We began with a nanobody set against a nitroreductase family deazaflavin-dependent oxidoreductase from Actinomycetes.

Target sequence: MTNDRKRPGQATRAFNRFARTLAGKRAMPVWALVHHVGRTSGKAYATPVAVLPAPDAFYVALPWGRGTDWVRNLRAAGGGRMVWKGTTYDVSEPTFVEKAEVLAIADPFRRQVLTRWALSDFLRVRRVPAGRF

Starting nanobody: QVQLVESGGGLVQAGGSLRLSCAASRSDIRILIMGWYRQAPGKQRELVADIYRGGGTIYADSVKGRFTIARDNAKNTAYLQMNSLKPEDTAVYYCNALISSRTGGSLWGQGTQVTVSS

Modelled complex:
Amino acid sequence: MTNDRKRPGQATRAFNRFARTLAGKRAMPVWALVHHVGRTSGKAYATPVAVLPAPDAFYVALPWGRGTDWVRNLRAAGGGRMVWKGTTYDVSEPTFVEKAEVLAIADPFRRQVLTRWALSDFLRVRRVPAGRF
Amino acid sequence: QVQLVESGGGLVQAGGSLRLSCAASRSDIRILIMGWYRQAPGKQRELVADIYRGGGTIYADSVKGRFTIARDNAKNTAYLQMNSLKPEDTAVYYCNALISSRTGGSLWGQGTQVTVSS
């Protein structure tokens, strides 16, 4: 696997600041917040991500590739927490998946959008709502 | 099988403090996240605090500055120090431990009642 890690630009950093404010909120259903910790520092971080939900999974878009810090942190831990639509989820089994798998579960509108974009990197995580008995 | 054993709840007056403890029944396993959720009558269960094995912490906004979570990795035990308690902190507090699994999800404690009188 090529280690194709993209660096965010100035506009991308500003977008990430706005998205952190809104991700995980009930009014922002395409966005989620990934809680992860640095592999070396141990510091906690929250990273906004775009998701396509499925009954037992989130499919997370990776516009900056597979090698970003949050992806590495989540995979090193084998899971973590995500907040989506006001609910905290346990997430596990972070697995890189092909775009075809994402297209297969997308509704027709999202399938059209995804087909037209060059976005090819996705991470699937299993999800379970926290607090369930 | 791993079980979580909780202790430390009770009745306390507003402004007071309590310390919750949660111990995994085995110390030879790696637990990624330990933490607490709480559920008040008529409300959804909400995150209170998480602590990762490496020491990183996450707190709900409603408890920041008042609650402190810590863990002892050698004992697989977490502690929640709850200071400046308010009546709205009244809830059942559930310990949670994430050990990564193919089925997903977490281990949960039995729950500990915390009641803060005004």
């Amino acid at each position: 696997m090529t280690n194709d890690r993209k660096r965010p630009g100035q506009a991308t950093r500003a977008f990430n600041r706005f998205a952190r404010t809104l991700a995980g909120k009930r009014a922002m259903p395409v966005w989620a917040l990934v809680h992860h910790v640095g592999r070396t520092s141990g510091k906690a971080y929250a990273t906004p991500v775009a998701v396509l939900p499925a009954p037992d999974a989130f499919y997370v878009a990776l516009p900056w590739g597979r090698g970003t810090d949050w992806v590495r942190n989540l995979r090193a831990a084998g899971g973590g927490r995500m907040v989506w639509k006001g609910t905290t989820y346990d997430v596990s089994e972070p697995t890189f998946v092909e775009k075809a798998e994402v297209l297969a579960i997308a509704d027709p509108f999202r399938r059209q959008v995804l087909t037209r974009w060059a976005l090819s990197d996705f991470l699937r995580v299993r999800r379970v709502p926290a607090g369930r008995f | 099988q791993v079980q979580l054993v909780e202790s430390g709840g009770g009745l306390v007056q507003a402004g007071g403090s309590l310390r919750l403890s949660c111990a995994a029944s085995r110390s030879d396993i790696r637990i990624l996240i330990m933490g607490w959720y709480r559920q008040a009558p008529g409300k959804q269960r909400e995150l209170v605090a998480d602590i990762y094995r490496g020491g990183g912490t996450i707190y709900a906004d409603s408890v920041k500055g008042r609650f402190t979570i810590a863990r002892d990795n050698a004992k697989n035990t977490a502690y929640l120090q709850m200071n400046s308690l308010k009546p709205e902190d009244t809830a059942v507090y559930y310990c949670n431990a994430l050990i990564s699994s193919r089925t997903g999800g977490s281990l949960w404690g039995q729950g500990t009642q915390v009641t803060v009188s005004s």

Numbering runs sequentially along each chain and follows no antibody scheme. Every structure and outcome here came from computer prediction, unconfirmed by experiment.

The starting design used all three CDR loops and its framework. The target's R81 formed a salt bridge with binder D50 and a hydrogen bond with binder N96, while binder I33 and Y37 lay against it. CDR2 reached the target's H35, V37 and G42, and CDR3 met its G80, D90 and E93. Framework residues R45, Y94 and W108 covered the target's tail, A130 to F133. This design was our first incumbent, the one each variant had to beat.

## Variant 1

D50G+L98K changed the binder's salt bridge partner for target R81 and a CDR3 leucine resting on target G80 and D90. It came out far behind in the prediction, with no reliable pose. Glycine cannot make the salt bridge, and lysine probably put an unwelcome positive charge near that arginine.

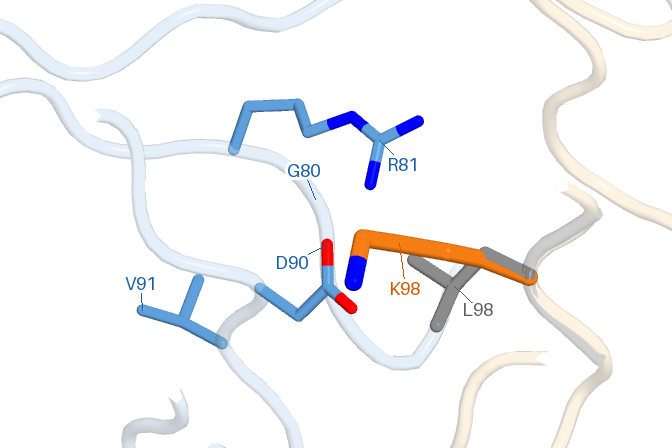
L98K near target G80, R81, D90 and V91, with the old side chain gray, the new one orange and target residues blue. Only one of the repeated predictions is pictured each time, with dashes for its possible hydrogen bonds; the description keeps to bonds found in a majority of the models.

## Variant 2

S101D+G105M altered two CDR3 residues that had no consistent contact with the target. The prediction put it behind, without a trustworthy binding mode. Lost contacts could not explain this, though replacing glycine may have restricted the loop.

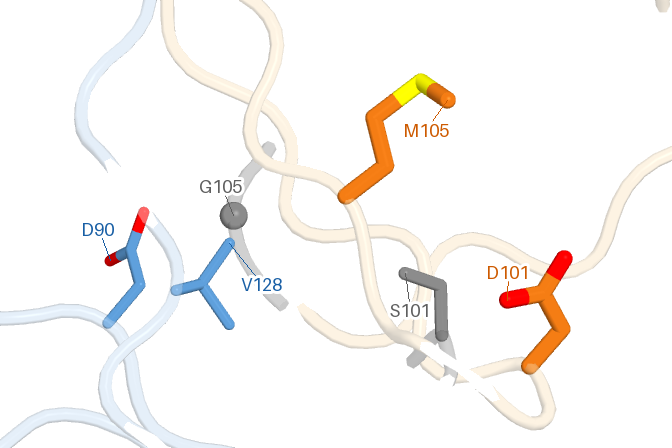
S101D+G105M with target D90 and V128.

## Variant 3

In R102H+G105H, histidines replaced a CDR3 arginine lying against target E93 and the same free glycine. This variant also fell behind and found no dependable pose. Histidine is shorter than arginine and mostly neutral, so it may have suited the acidic neighbour less.

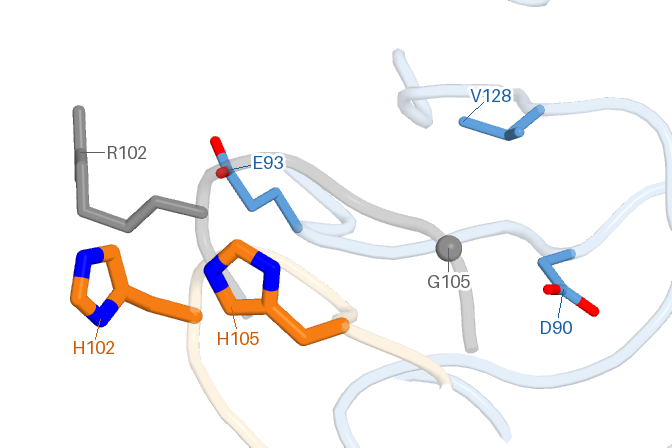
R102H+G105H with target D90, E93 and V128.

## Variant 4

L32F+G105S enlarged the CDR1 leucine touching target A77 and gave binder position 105 a small polar side chain. It came out behind, its placement uncertain. The ring may have been too bulky, although all three variants that gave up G105 had now lost ground.

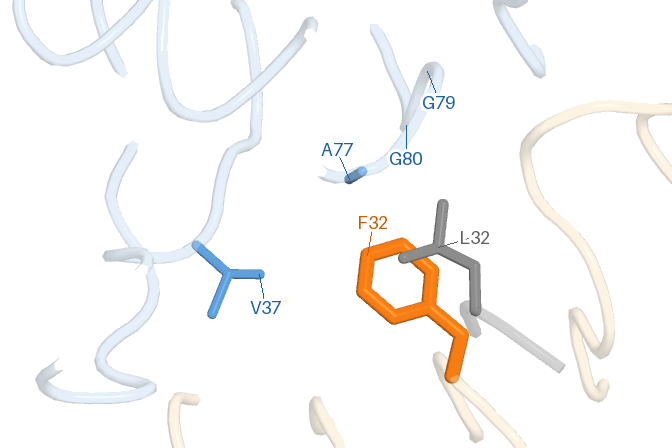
L32F with target V37, A77, G79 and G80.

## Variant 5

G56D+G104A replaced two binder glycines. G56 in CDR2 shared a backbone hydrogen bond with target G42, and G104 in CDR3 grazed target S92. The variant came out ahead in the prediction and became the incumbent.

The pose shifted. Binder D56 lay against target A44 and hydrogen bonded to its backbone, while A104 only brushed target G78. Binder G54 took over the bond to target G42, R30 bonded to the backbone of target R39, and L32 reached target V37. Binder I33 left target G80 and R81, and Y52 lost its bond to target H35. Aspartate accepts hydrogen bonds well and plausibly anchored CDR2 on this strand, but the two changes were not separated.

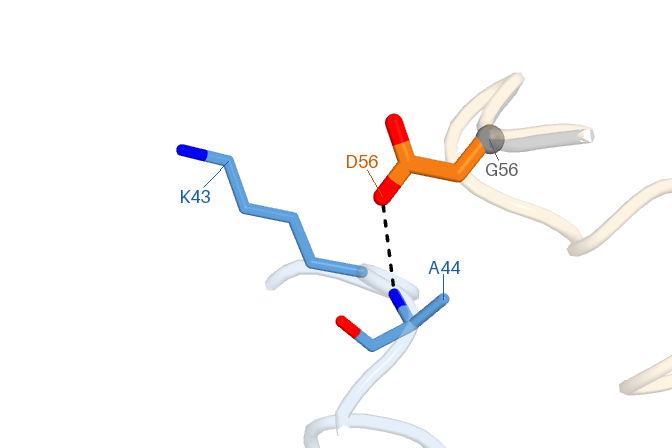
G56D with target K43 and A44.

## Variant 6

L32Y+I58L changed the binder leucine now touching target V37 and A77, and the CDR2 isoleucine against target H35. It finished far behind, with no credible pose. A ring at position 32 may again have crowded those small residues, or leucine's different branching may have fitted poorly at 58.

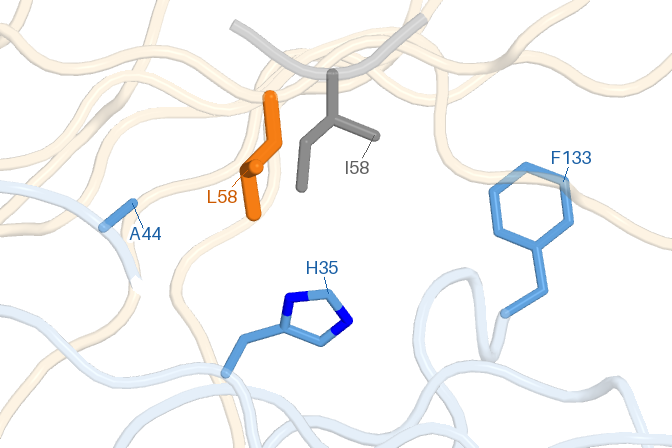
I58L with target H35, A44 and F133.

## Variant 7

L98F+S101R acted on CDR3, where L98 now only skimmed target G79 and G80, and S101 shared a backbone hydrogen bond with target A77. The prediction placed it ahead, and both changes were carried forward.

Binder F98 settled onto the two glycines. R101 kept the bond to target A77 and added one to the backbone of target A76. Binder I33 returned to target R81, and the backbone of S106 bonded to target D90. Glycines leave a strand's flat backbone exposed, which probably suited the ring, though the arginine may have contributed too.

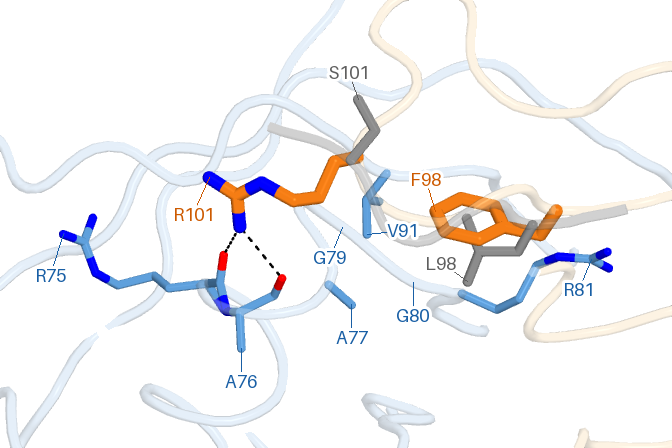
L98F+S101R with target A76, A77, G79, G80 and R81.

## Variant 8

D50N+N96Y changed both the binder's salt bridge and its hydrogen bond to target R81. It came out far behind, and no pose was convincing. Asparagine keeps aspartate's shape without its charge, and tyrosine is much larger than the amide it replaced, so the arginine likely lost both partners.

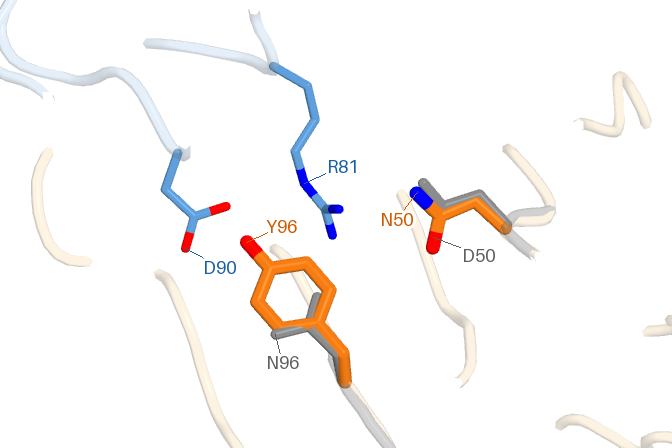
D50N+N96Y with target R81 and D90.

## Variant 9

I99V+G105R shortened a CDR3 isoleucine with no lasting target contact and replaced the glycine now brushing target D90. The variant landed behind the incumbent.

Binder V99 stayed free, and R105 only grazed target D90 despite their opposite charges. Binder A104 gained contacts with target G78 and G79, but I33 lost target R81, I58 lost target F133, and R101 lost its bond to target A76. A small rearrangement apparently cost more than it returned.

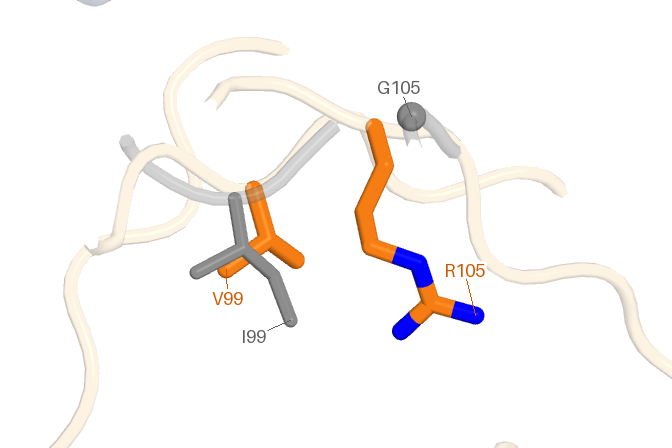
I99V+G105R, with no target residue close enough to draw.

## Variant 10

R53S+S100T changed a CDR2 arginine in glancing contact with target G42 and a CDR3 serine just reaching target A76 and A77. It came out ahead in the prediction and took over as incumbent.

Binder S53 made no regular contact, while T100 sat against target A77 and F98 extended to target R81. Binder L32 left target A77, and R101 lost both its hydrogen bonds. Threonine's extra methyl group may have suited the alanine, though shedding a little-used arginine could also have helped.

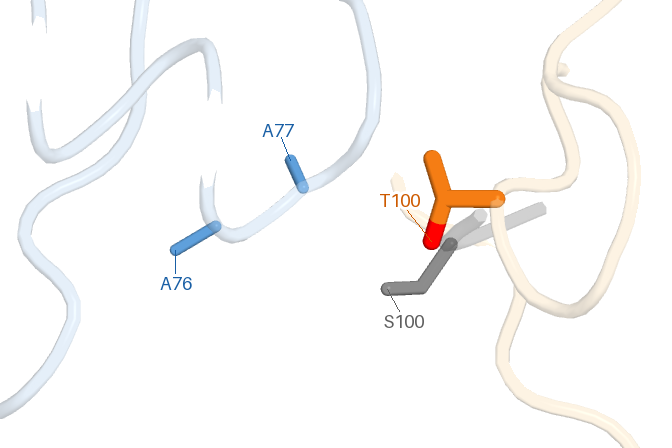
S100T with target A76 and A77.

## Variant 11

L32Q+S106D replaced the binder leucine on target V37 and a CDR3 serine hydrogen bonded to target R81 and D90. The prediction left it far behind, with no settled pose. Serine can both donate and accept hydrogen bonds, whereas aspartate would probably repel target D90. Glutamine also offered the valine a more polar partner.

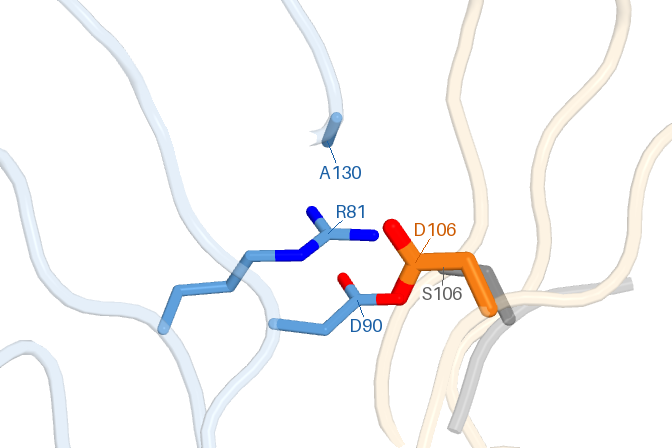
S106D with target R81, D90 and A130.

## Variant 12

D56G+F98L restored two starting residues, removing the binder aspartate bonded to target A44 and the ring spanning target G79, G80, R81 and D90. It came out far behind.

The pose moved. Binder G56 merely brushed target V37 and G42, and L98 kept only target D90. Binder L32 slipped from target V37 to A77, and Y37 moved from the target's tail to R81. This suggested that at least one of the two removed side chains held the binder in position.

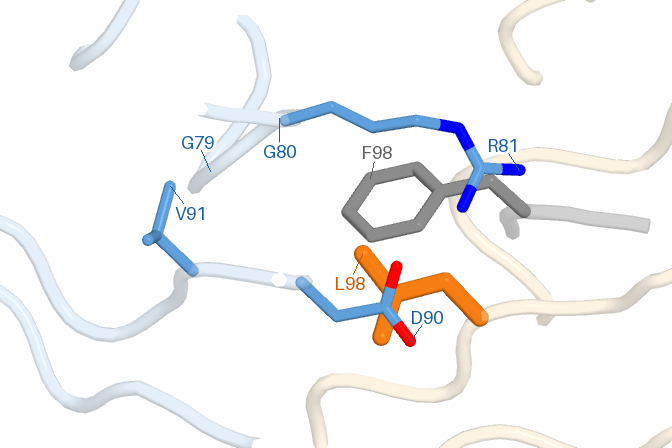
F98L with target G79, G80, R81 and D90.

## Variant 13

D56G+N96Q again removed the binder aspartate at target A44, this time lengthening the asparagine bonded to target R81. It trailed far behind in the prediction and lacked a reliable pose. Besides the lost anchor, glutamine's extra carbon may have carried the amide past its partner.

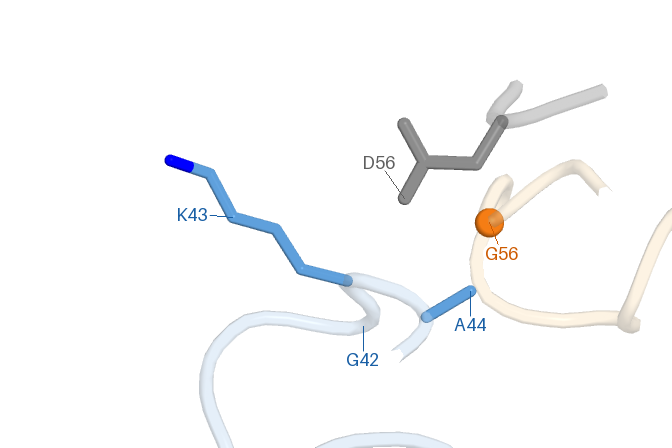
D56G with target G42, K43 and A44.

## Variant 14

I33M+N96D changed the CDR1 isoleucine lying against target R81 and the binder asparagine bonded to it. This pair came out far behind, with its placement unresolved. Another acid beside an arginine might seem attractive, but it could have repelled binder D50 or target D90. Flexible methionine may also have given less support.

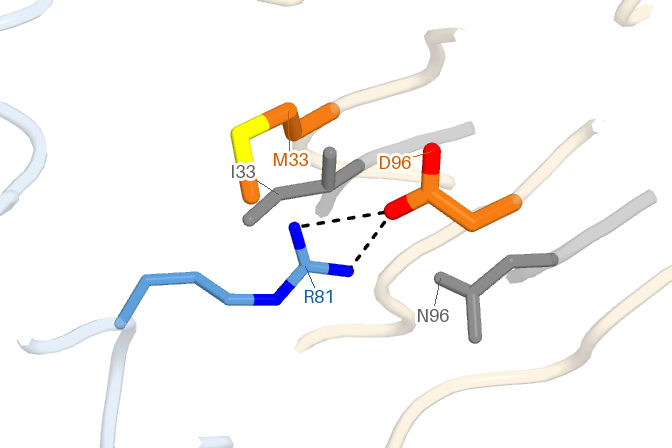
I33M+N96D with target R81.

## Variant 15

D56N+A104L neutralized the binder aspartate at target A44 and enlarged a CDR3 alanine skimming target G78, G79, V91 and S92. The variant fell far behind, without a dependable pose. Asparagine is a weaker hydrogen bond acceptor than aspartate, and leucine may not have had room.

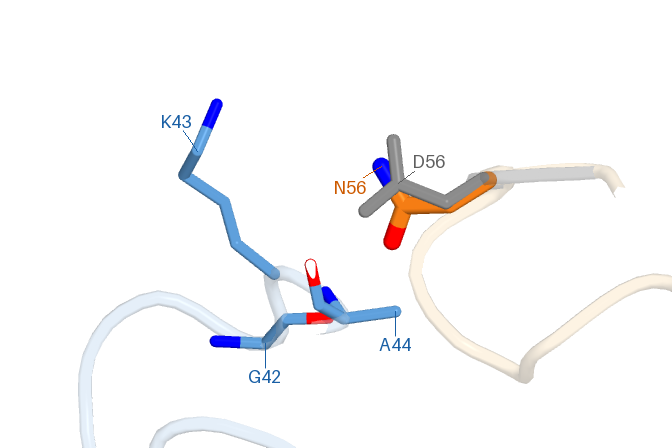
D56N with target G42, K43 and A44.

## Variant 16

I58F+A104E replaced the binder isoleucine, by now against target F133, and the same lightly touching alanine. It came out far behind in the prediction.

Binder F58 lay on target H35 and A44 instead, and E104 found no stable contact. Binder T100 traded its packing on target A77 for a hydrogen bond, L32 and R101 regained that alanine, and F98 lost target R81. Those gains apparently failed to offset the lost packing.

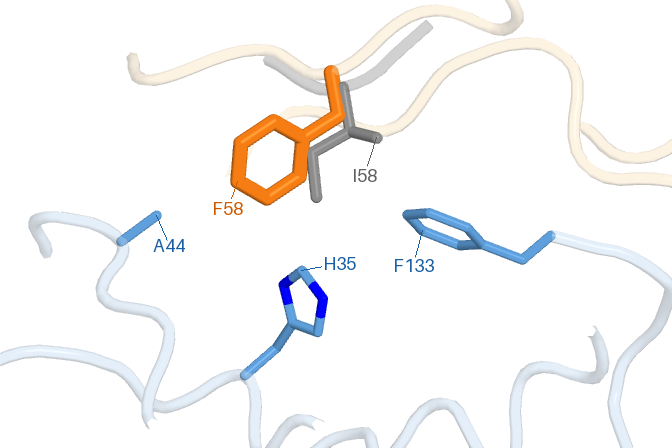
I58F with target H35, A44 and F133.

## Variant 17

D56R+F98W reversed the binder's charge at target A44 and enlarged its ring over target G79 and G80. The prediction put it far behind, with no convincing pose. Arginine's side chain cannot accept a hydrogen bond as aspartate did, and tryptophan may have outgrown the glycine patch.

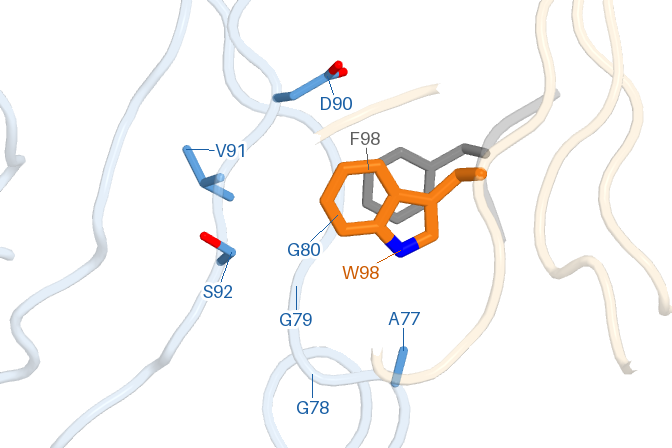
F98W with target G78, G79, G80 and D90.

## Variant 18

Y52T+F98S removed two binder rings, one in CDR2 against target V37 and A44, the other covering target G79, G80, R81 and D90. It too came out far behind, with no trustworthy placement. Small polar side chains probably left both surfaces poorly covered.

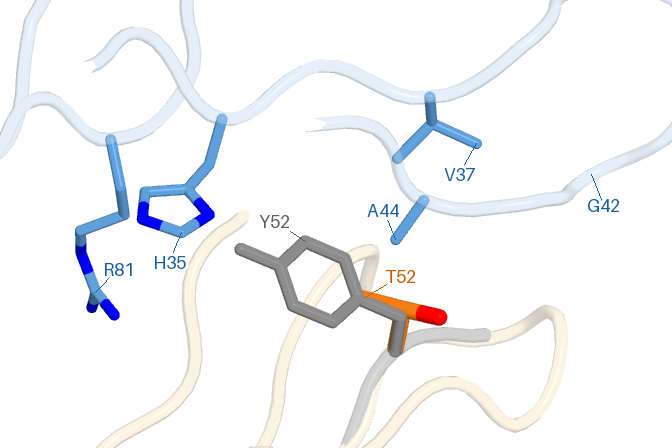
Y52T with target H35, V37, G42 and A44.

## What the target asked of a binder

The best design was variant 10, carrying R53S+G56D+L98F+S100T+S101R+G104A. It came out far ahead of the start in the prediction, with a confidently modelled interface.

Final nanobody: QVQLVESGGGLVQAGGSLRLSCAASRSDIRILIMGWYRQAPGKQRELVADIYSGGDTIYADSVKGRFTIARDNAKNTAYLQMNSLKPEDTAVYYCNAFITRRTAGSLWGQGTQVTVSS

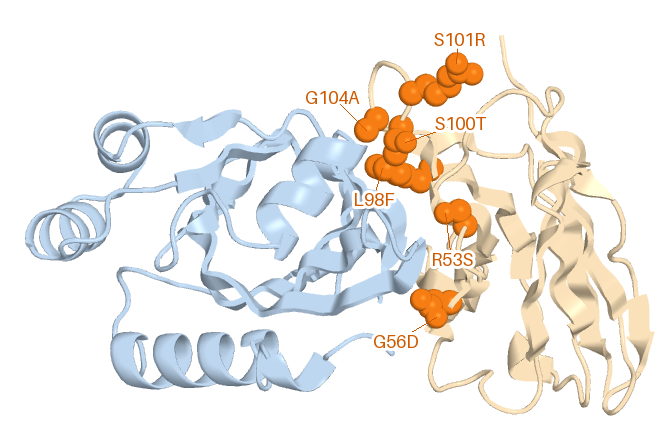
The final complex, with the target pale blue, the binder pale orange and side chains that differ from the start as orange spheres.

Because changes always came in pairs, each single-position preference remained an inference. The predictions favored surrounding target R81 with an acid at binder position 50, a short neutral amide at 96 and isoleucine at 33, while a serine at 106 bridged target R81 and D90. They favored phenylalanine at binder 98 over the target's G79 and G80, and threonine at 100 against its A77.

On the other side, they favored aspartate at binder 56 for the backbone of target A44, with tyrosine at 52 and leucine at 32 against target V37. Isoleucine at binder 58 and framework residues Y37, R45, E46, L47 and W108 held the target's tail through packing and backbone hydrogen bonds.

The predictions argued against disturbing the partners of target R81, adding acids near target D90, giving up binder D56, or making binder 98 smaller, larger or charged. They also disfavored rings at binder 32 and long side chains at 104, and every variant that replaced binder G105 came out behind.